# Annotated walk-through: an antibody Fv against an HPr family phosphocarrier protein

Target, an HPr family phosphocarrier protein from Lachnospiraceae: MVSQKISKTREDGIGEVIPQIVQTACAFKSVITFEVNDKHVNAKSIMGVMALASQNAPQLQVTADGEDEAEAVHAIVELIS

Starting antibody Fv, heavy then light chain: VH: QVQLVESGGGVVQPGRSLRLSCAASGFTLELSVWHWIRQSPGKGLEWVAIIVDYGNFQYYADSVKGRFTISRDNSKNTLYLQMNSLRAEDTAVYYCAKDFLTKDSGDEIKVVWGQGTTVTVSS VL: DIQMTQSPSTLSTSVGDRVTITCRASQSLDDFLAWYQQKPGKAPKLLIYKASNLQSGVPSRFSGSGSGTEFTLTISSLQPDDFATYYCQQYELPNTFGQGTKLEIK

Co-folded model of the target and the binder:
Amino acid sequence: MVSQKISKTREDGIGEVIPQIVQTACAFKSVITFEVNDKHVNAKSIMGVMALASQNAPQLQVTADGEDEAEAVHAIVELIS
Amino acid sequence: QVQLVESGGGVVQPGRSLRLSCAASGFTLELSVWHWIRQSPGKGLEWVAIIVDYGNFQYYADSVKGRFTISRDNSKNTLYLQMNSLRAEDTAVYYCAKDFLTKDSGDEIKVVWGQGTTVTVSS
Amino acid sequence: DIQMTQSPSTLSTSVGDRVTITCRASQSLDDFLAWYQQKPGKAPKLLIYKASNLQSGVPSRFSGSGSGTEFTLTISSLQPDDFATYYCQQYELPNTFGQGTKLEIK
Repeated sequence: MVSQKISKTREDGIGEVIPQIVQTACAFKSVITFEVNDKHVNAKSIMGVMALASQNAPQLQVTADGEDEAEAVHAIVELIS
Repeated sequence: QVQLVESGGGVVQPGRSLRLSCAASGFTLELSVWHWIRQSPGKGLEWVAIIVDYGNFQYYADSVKGRFTISRDNSKNTLYLQMNSLRAEDTAVYYCAKDFLTKDSGDEIKVVWGQGTTVTVSS
Repeated sequence: DIQMTQSPSTLSTSVGDRVTITCRASQSLDDFLAWYQQKPGKAPKLLIYKASNLQSGVPSRFSGSGSGTEFTLTISSLQPDDFATYYCQQYELPNTFGQGTKLEIK
């Protein structure tokens, strides 16, 4: 299991990259979760990522658990930082 | 209040094509996602395809991939499903649905479904 | 794909009874599960999102619980309007639904 905190998300928010987040997450076998304000979101869920985008949170945590967890976290962090 | 109305269903022979439409009325400027979902006596509710309001993202169930195409016409606020190479197992009531978050909080999920349009694929 | 299994398939019950419907997932969902109600000839109606959050306008006698692989929809005191078929849905792409639980008058 790999986690990384992101202290500054994209300046334009993650709303502009919702499709890319879900598409990127679905390419990995790991379970990928965002955490914001003690709420968690499945990165492979359109509904979940839409809920994340609505938070407009400046900070969030990405966690991946699976055989490709490190690659998954890296890809997601690159997309939303 | 958002309302969805499907059309374009009918009776067709296997191997033929149909195009379904879903007209939306009542608008918000919020993030939303469009779906096609079908329901049959044999399989119950089965998700078919998804398209996001913006970006070039579409995703399909394996059972329809390569045969069905989801698309939108933003100027007409209309969702489409192009169904090619139809099979008997595609027989179902087809619903369009729209998921979006409310403006006020962004926490509450709204889902609106159409009334459905019936597709029958038989010889 | 994540398979969703509902139980029971049919439940005969009476007005005023407490009703419990269970949904099991083949993989962990965390809390990313919805419950729908469907009446004959109508589209499904969202009742519960994220396992336990009651949709606006849904009576408080409905509640949801569970996480991971096992989820429960509860109707605390059944009303005549509640006789319908209930479905669970998981949110990960590709989305999948349970096969449904038909709630009938005894």

Residues are numbered sequentially along each chain. Every structure and ranking here is computed; no experiment stands behind them.

The target site has two characters. Its helices offer a largely nonpolar surface, including Ile18, Pro19, Val22, Ile46, Met47, Met50 and Ala51, which the heavy chain mostly covers. Around it lie polar and charged residues: Glu16, Lys39, His40, Asn42 and Lys44. The light chain works mainly near the last three. Each round mutates the baseline, which changes only when a variant is adopted.

## Round 1: heavy Val33Met, heavy Ile50Tyr, light Glu92Leu

Heavy Val33, in CDR-H1, touches target Ile46 and Met50, and heavy Ile50, in CDR-H2, also meets Ile46. Light Glu92, in CDR-L3, hydrogen-bonds to Asn42 and lies against Lys44.

With all three mutations, the antibody is less likely to bind, by the model, so the baseline stays. The variant's placement is too uncertain to read new contacts. Losing a negative charge beside Lys44 may hurt, but the three effects cannot be separated.

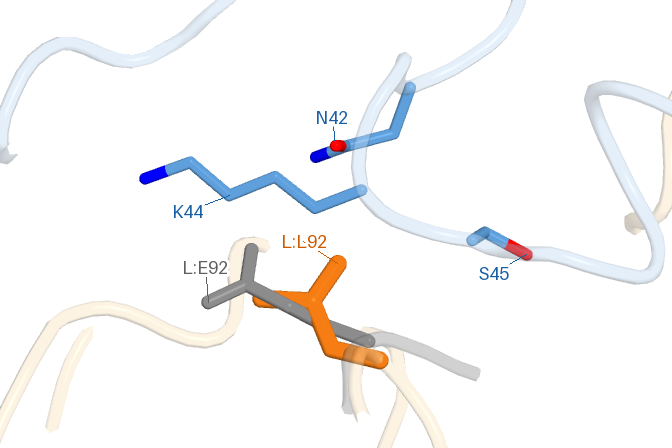
Light Glu92Leu with target Asn42, Lys44 and Ser45; the old side chain is gray, the new one orange and the target residues blue. Each close-up shows one of several predicted models, with close polar atoms joined by dashes; the text follows the consensus of the predictions, so the two can differ.

## Round 2: heavy Leu31Arg

Heavy Leu31, in CDR-H1, makes only slight contact with target Ile18, Met50 and Ala53.

Predicted affinity rises, and Arg31 enters the baseline. In the model it hydrogen-bonds to the backbone of Gly15 and forms a salt bridge with Glu16. Pairing opposite charges is the likely benefit.

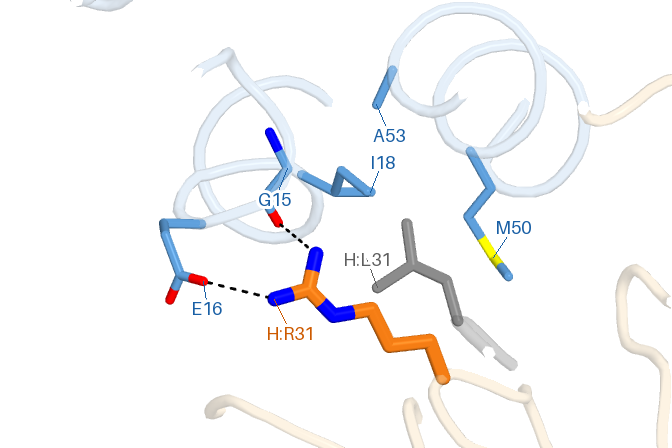
Heavy Leu31Arg with target Gly15, Glu16, Ile18, Met50 and Ala53.

## Round 3: heavy Arg31Phe, heavy Gly106Arg, heavy Ile109Tyr

The new Arg31 is tested alongside two CDR-H3 positions. Gly106 makes a backbone hydrogen bond to target Ser54, and Ile109 sits against Met47.

Computed binding goes down sharply, and the baseline is unchanged. No new contacts can be read reliably. Phe31 cannot keep the charge pairing with Glu16, which may contribute, though the other two mutations could matter as much.

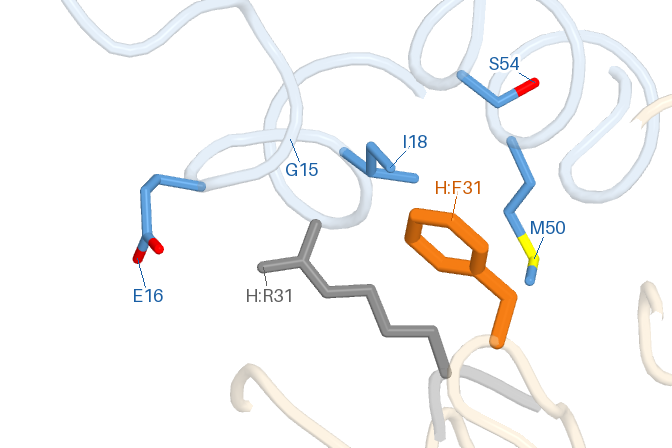
Heavy Arg31Phe with target Gly15, Glu16, Ile18, Met50 and Ser54.

## Round 4: light Phe32Ser

Light Phe32, in CDR-L1, contacts target Met47, Gly48 and Ala51.

The smaller residue is more likely to bind, by the model, and Ser32 joins the baseline. It gives up those contacts for a hydrogen bond to Asn42, a polar match that probably helps. Elsewhere, heavy Val33 gains Met47 and heavy Phe57 gains Ile46, while light Asp30 loses its bond to the Asn42 backbone.

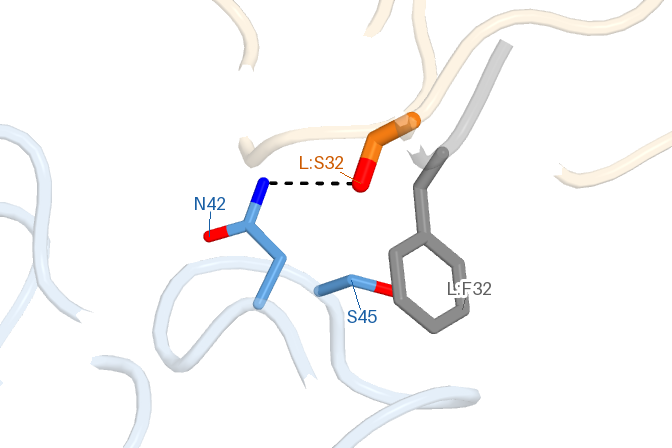
Light Phe32Ser with target Asn42 and Ser45, the old binder laid onto the new pose.

## Round 5: heavy Ile50Lys, light Lys50Gln

The two chains each have a position 50. Heavy Ile50 lightly touches target Ile46; light Lys50, in CDR-L2, hydrogen-bonds to the backbone of His40.

Predicted affinity falls steeply with this pair, so neither mutation is kept. The variant has no dependable pose. A charged lysine near nonpolar Ile46 is a plausible burden, but the loss cannot be assigned to either chain.

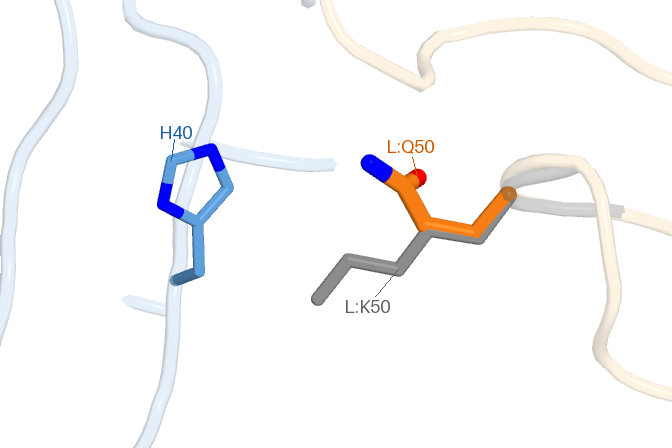
Light Lys50Gln with target His40, the variant laid onto the earlier design's pose.

## Round 6: heavy Arg31Asn, heavy Ile109Val, light Ser32Gly

In the current baseline, heavy Arg31 only grazes target Gly15, Ile18 and Met50. Heavy Ile109 rests on Met47, and light Ser32 hydrogen-bonds to Asn42.

The triple variant is far less likely to bind, by the model, and is set aside. Its contacts remain unresolved. Glycine has no side chain to replace serine's hydrogen bond, one possible cost among three mixed changes.

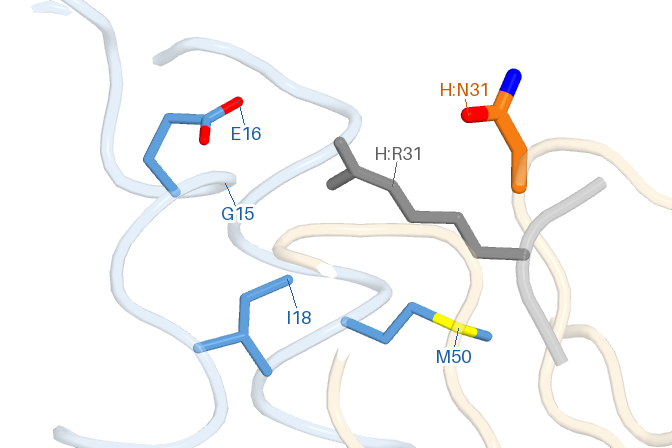
Heavy Arg31Asn with target Gly15, Glu16, Ile18 and Met50.

## Round 7: heavy Asp107Glu

Heavy Asp107, in CDR-H3, forms a salt bridge with target Lys39.

Computed binding stays about level, and the baseline keeps Asp107. Glu107 preserves the salt bridge and lies more fully against Lys39, while heavy Val33 loses Met47. Both acids carry the same charge, which probably explains the small effect.

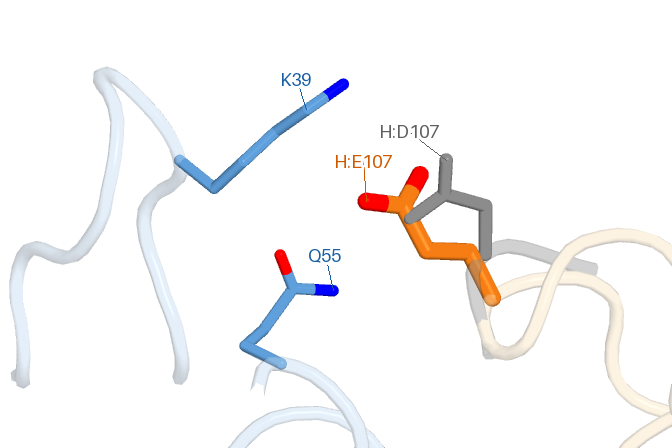
Heavy Asp107Glu with target Lys39 and Gln55.

## Round 8: heavy Val33Asn, heavy Phe57Tyr, light Asp30Glu

Heavy Val33 touches target Met47 and Met50. Heavy Phe57, in CDR-H2, spans Pro19, Gln23 and Ile46. Light Asp30, in CDR-L1, hydrogen-bonds to His40 and also meets Asn42.

Predicted affinity falls by a wide margin, leaving the baseline in place. The modelled pose shifts: Asn33 reaches only Ile46, Tyr57 only Pro19, and Glu30 loses His40. The salt bridge from heavy Asp107 to Lys39 disappears too. Polar Asn33 may suit this nonpolar patch poorly, but no single mutation can be blamed.

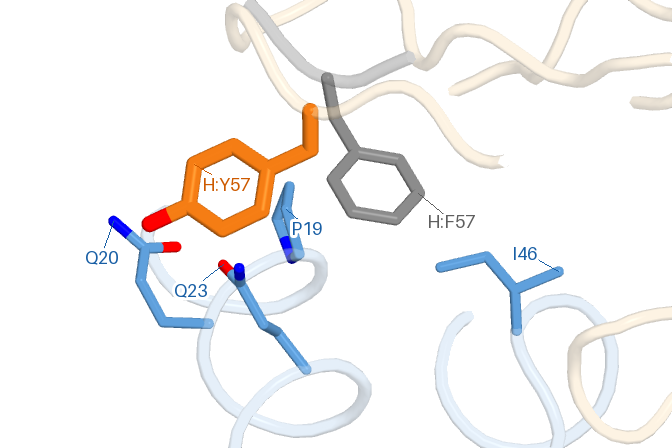
Heavy Phe57Tyr with target Pro19, Gln20, Gln23 and Ile46.

## Round 9: heavy Tyr54Phe, light Asp30Ile

Heavy Tyr54, in CDR-H2, touches target Ile18. Light Asp30 still has its hydrogen bond to His40 and its contact with Asn42.

Together the mutations make the antibody more likely to bind, by the model, and both are carried forward. Phe54 now meets Ile18, Pro19 and Met50; Ile30 lies against Val31, Thr33 and Asn42. Less polar side chains probably suit these largely nonpolar neighbors, though the two contributions are not isolated.

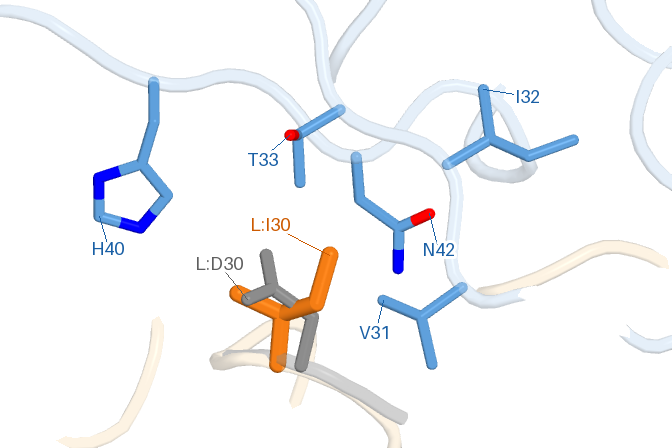
Light Asp30Ile with target Val31, Ile32, Thr33, His40 and Asn42.

## Round 10: light Asp31Leu

Light Asp31 is next to Ile30 in CDR-L1 but has no lasting target contact.

Computed binding goes down, so Asp31 remains in the baseline. Leu31 finds no lasting partner either. Elsewhere, heavy Asp107 loses its salt bridge with Lys39 and light Leu29 its backbone hydrogen bond to Asn42, while heavy Phe57 gains Val22. The contacts at position 31 itself do not explain the drop.

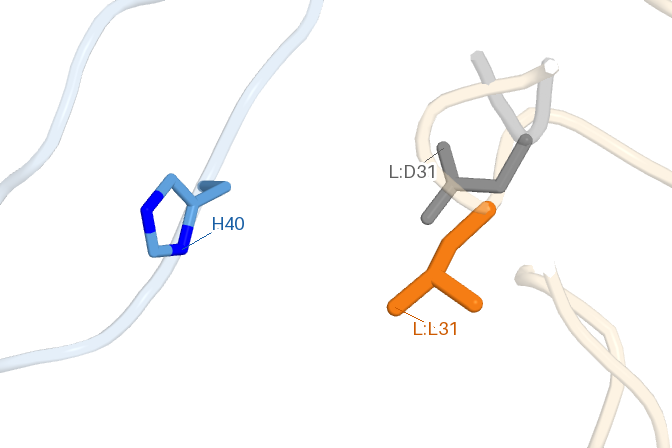
Light Asp31Leu with target His40.

## Round 11: light Leu93Val

Light Leu93, in CDR-L3, touches target Val22 and shares a backbone-to-backbone hydrogen bond with Lys44.

This single mutation brings a large fall in predicted affinity, and the baseline keeps leucine. Val93 only skims Asn42. The bond to Lys44 is gone, as are those made by light Leu29, Ser32 and Lys50. Valine's smaller side chain probably fills the site less well.

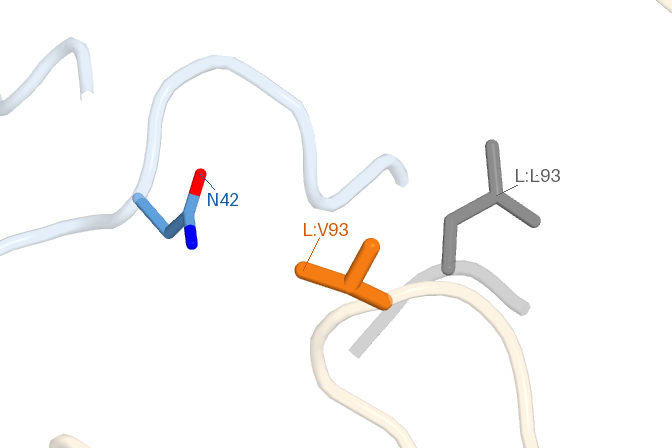
Light Leu93Val with target Asn42, the old binder laid onto the new pose.

## Round 12: heavy Val52Leu

Heavy Val52, in CDR-H2, lightly brushes target Pro19.

The model sees little difference in binding, and Val52 stays in the baseline. Leu52 makes fuller contact with Pro19 and also reaches Ile46, but heavy Val33 loses Ile46 and heavy Phe54 loses Pro19. The larger side chain's gains may simply be offset.

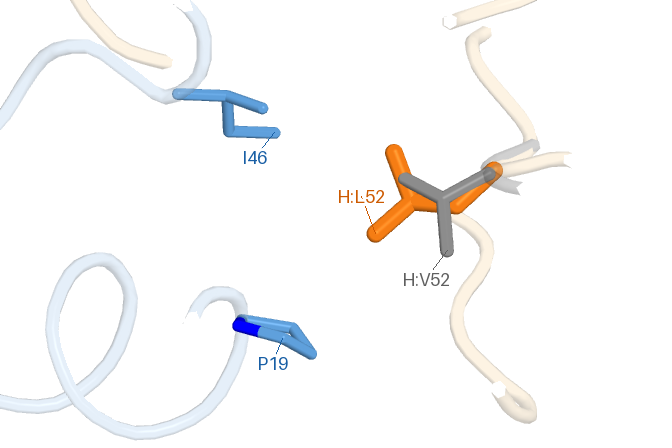
Heavy Val52Leu with target Pro19 and Ile46.

## Round 13: heavy Ser32Thr

Heavy Ser32, in CDR-H1, has a faint contact with target Met50.

Predicted affinity is essentially unchanged, and the baseline stands. Thr32 has no lasting contact, and neighboring Val33 loses Ile46. Swapping one small polar residue for another probably matters little here.

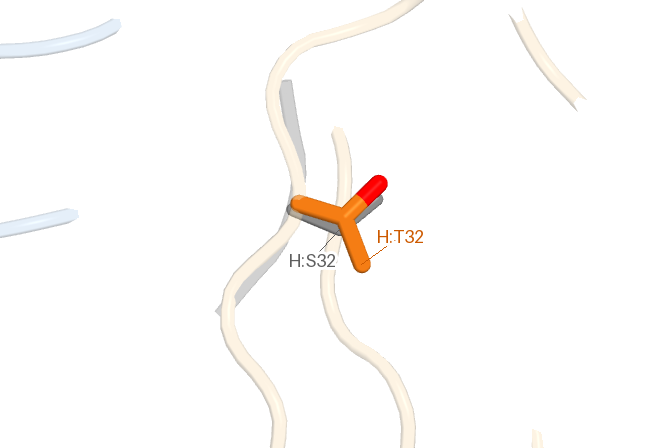
Heavy Ser32Thr, with no target residue close enough to be drawn.

## Round 14: heavy Thr102Gly, heavy Asp107Glu, light Leu29Val

Heavy Thr102, in CDR-H3, has no lasting target contact. Heavy Asp107 pairs with Lys39, and light Leu29, in CDR-L1, makes a backbone hydrogen bond to Asn42.

Computed binding goes up, and all three mutations enter the baseline. Glu107 keeps the salt bridge and lies against Lys39, Val29 keeps its backbone bond, and Gly102 still touches nothing lastingly. Heavy Arg31 regains Gly15. Since Asp107Glu alone made little difference earlier, the contacts leave the source of the gain open.

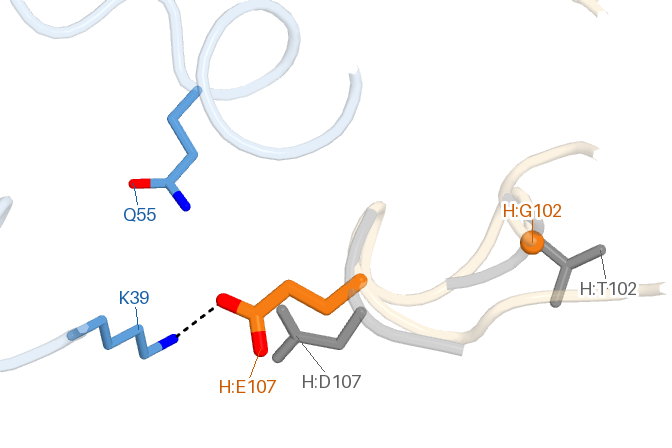
Heavy Asp107Glu and Thr102Gly with target Lys39 and Gln55.

## Round 15: heavy Glu107Asp

Heavy Glu107 now lies against target Lys39 and forms a salt bridge with it. This mutation restores the original aspartate.

By the model, binding is about as likely as before, so the baseline keeps Glu107. Asp107 only grazes Lys39 and Ala51, while light Asp31 gains a hydrogen bond to His40. That new bond may compensate for the shorter acid's weaker contact.

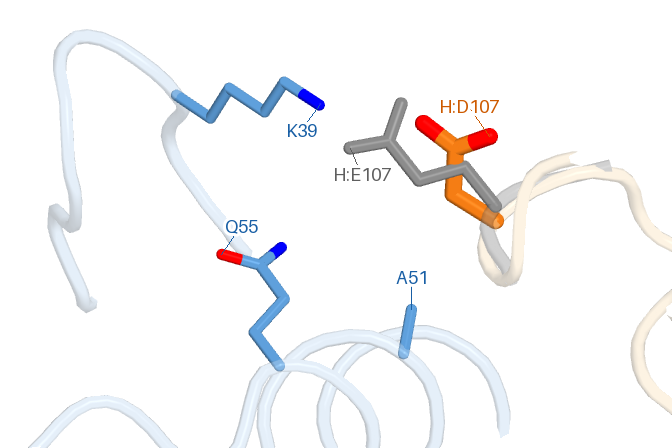
Heavy Glu107Asp with target Lys39, Ala51 and Gln55.

## Round 16: heavy Ile109Leu

Heavy Ile109, in CDR-H3, rests against target Met47.

The change leaves predicted affinity roughly where it was, and isoleucine remains in the baseline. Leu109 keeps the Met47 contact, as might be expected from two nonpolar side chains of similar size.

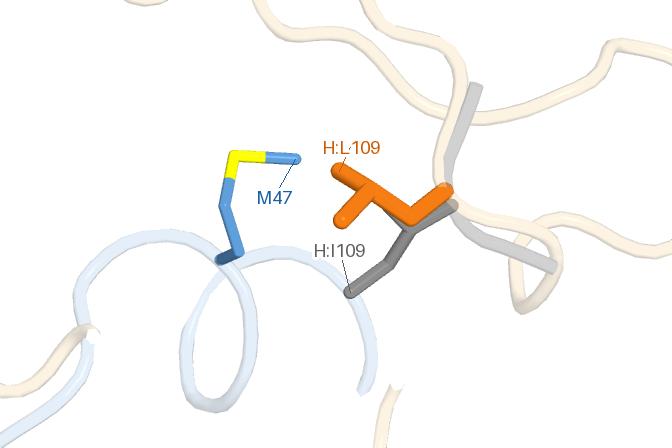
Heavy Ile109Leu with target Met47.

## Round 17: heavy Phe54Tyr, light Val29Ser, light Ser32Tyr

Heavy Phe54 covers target Ile18, Pro19 and Met50. Light Val29 makes a backbone hydrogen bond to Asn42, and light Ser32 hydrogen-bonds to the same residue.

Predicted affinity falls heavily, and the baseline holds. Tyr54 loses Met50; Ser29 keeps its backbone bond; Tyr32 trades Asn42 for Gly48. Light Ile30 also loses Val31 and Asn42, although heavy Arg31 regains its salt bridge with Glu16. Bulky Tyr32 may disturb this region, but the mutations are not separated.

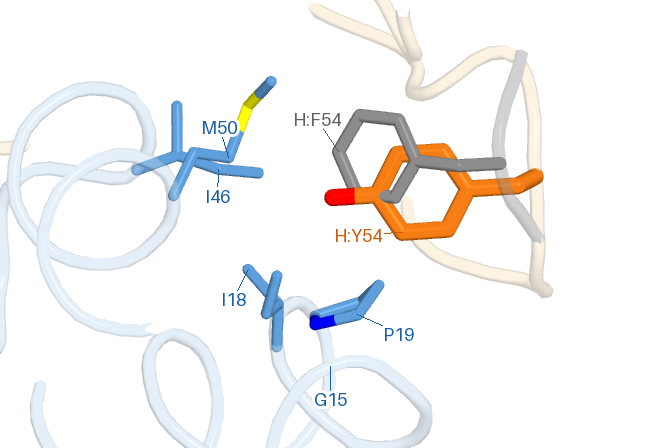
Heavy Phe54Tyr with target Gly15, Ile18, Pro19, Ile46 and Met50.

## Round 18: heavy Gly106Tyr

Heavy Gly106, in CDR-H3, lightly touches target Ala51 and Ser54.

Computed binding barely moves, and the baseline keeps glycine. Tyr106 makes similarly light contact with Ala51 and Gln55, so its added size seems to gain little. Heavy Arg31 picks up Ile18, and light Tyr91 a backbone hydrogen bond to Ser45.

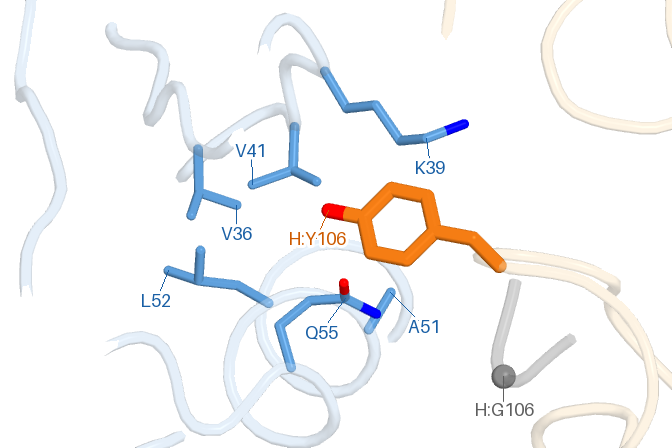
Heavy Gly106Tyr with target Val36, Lys39, Val41, Ala51, Leu52 and Gln55, the old binder laid onto the new pose.

## The final design

The best design is the baseline adopted in Round 14. It carries heavy Leu31Arg, Tyr54Phe, Thr102Gly and Asp107Glu, and light Leu29Val, Asp30Ile and Phe32Ser. Its predicted binding is far better than the starting antibody's.

Final antibody Fv, heavy then light chain: VH: QVQLVESGGGVVQPGRSLRLSCAASGFTLERSVWHWIRQSPGKGLEWVAIIVDFGNFQYYADSVKGRFTISRDNSKNTLYLQMNSLRAEDTAVYYCAKDFLGKDSGEEIKVVWGQGTTVTVSS VL: DIQMTQSPSTLSTSVGDRVTITCRASQSVIDSLAWYQQKPGKAPKLLIYKASNLQSGVPSRFSGSGSGTEFTLTISSLQPDDFATYYCQQYELPNTFGQGTKLEIK

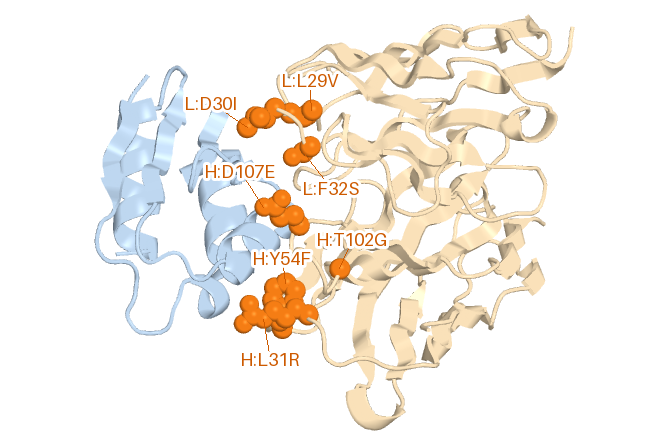
The whole final complex, with the target pale blue, the binder pale orange and the side chains that differ from the start as orange spheres.

## What this target wants from a binder

The predictions favor a nonpolar heavy-chain surface over the helices. Val33, Phe54, Phe57, Leu101 and Ile109 supply it in the final model, meeting Ile18, Pro19, Ile46, Met47, Met50 and Ala51. Leucine also serves at 109. Polar replacements at 33, 54 and 57 appear only in losing combinations, so caution there is sensible but unproven.

Charge belongs at the rim. Arginine at heavy 31 improves on leucine by itself, near Gly15 and Glu16. An acid at heavy 107 suits Lys39, with aspartate and glutamate predicted nearly equal.

On the light chain, the clearest single-mutation lessons are to keep Leu93 and Asp31 and to prefer a small polar serine over phenylalanine at 32. Ile30 looks favorable beside Val31 and Thr33, though it arrived with Phe54. Glu92, near Asn42 and Lys44, and Lys50, at the His40 backbone, are worth preserving, but their replacements were tested only in combinations.

Above all, avoid trimming Leu93, and do not expect extra bulk to help by itself: larger residues at heavy 52 and 106 bring no clear predicted gain.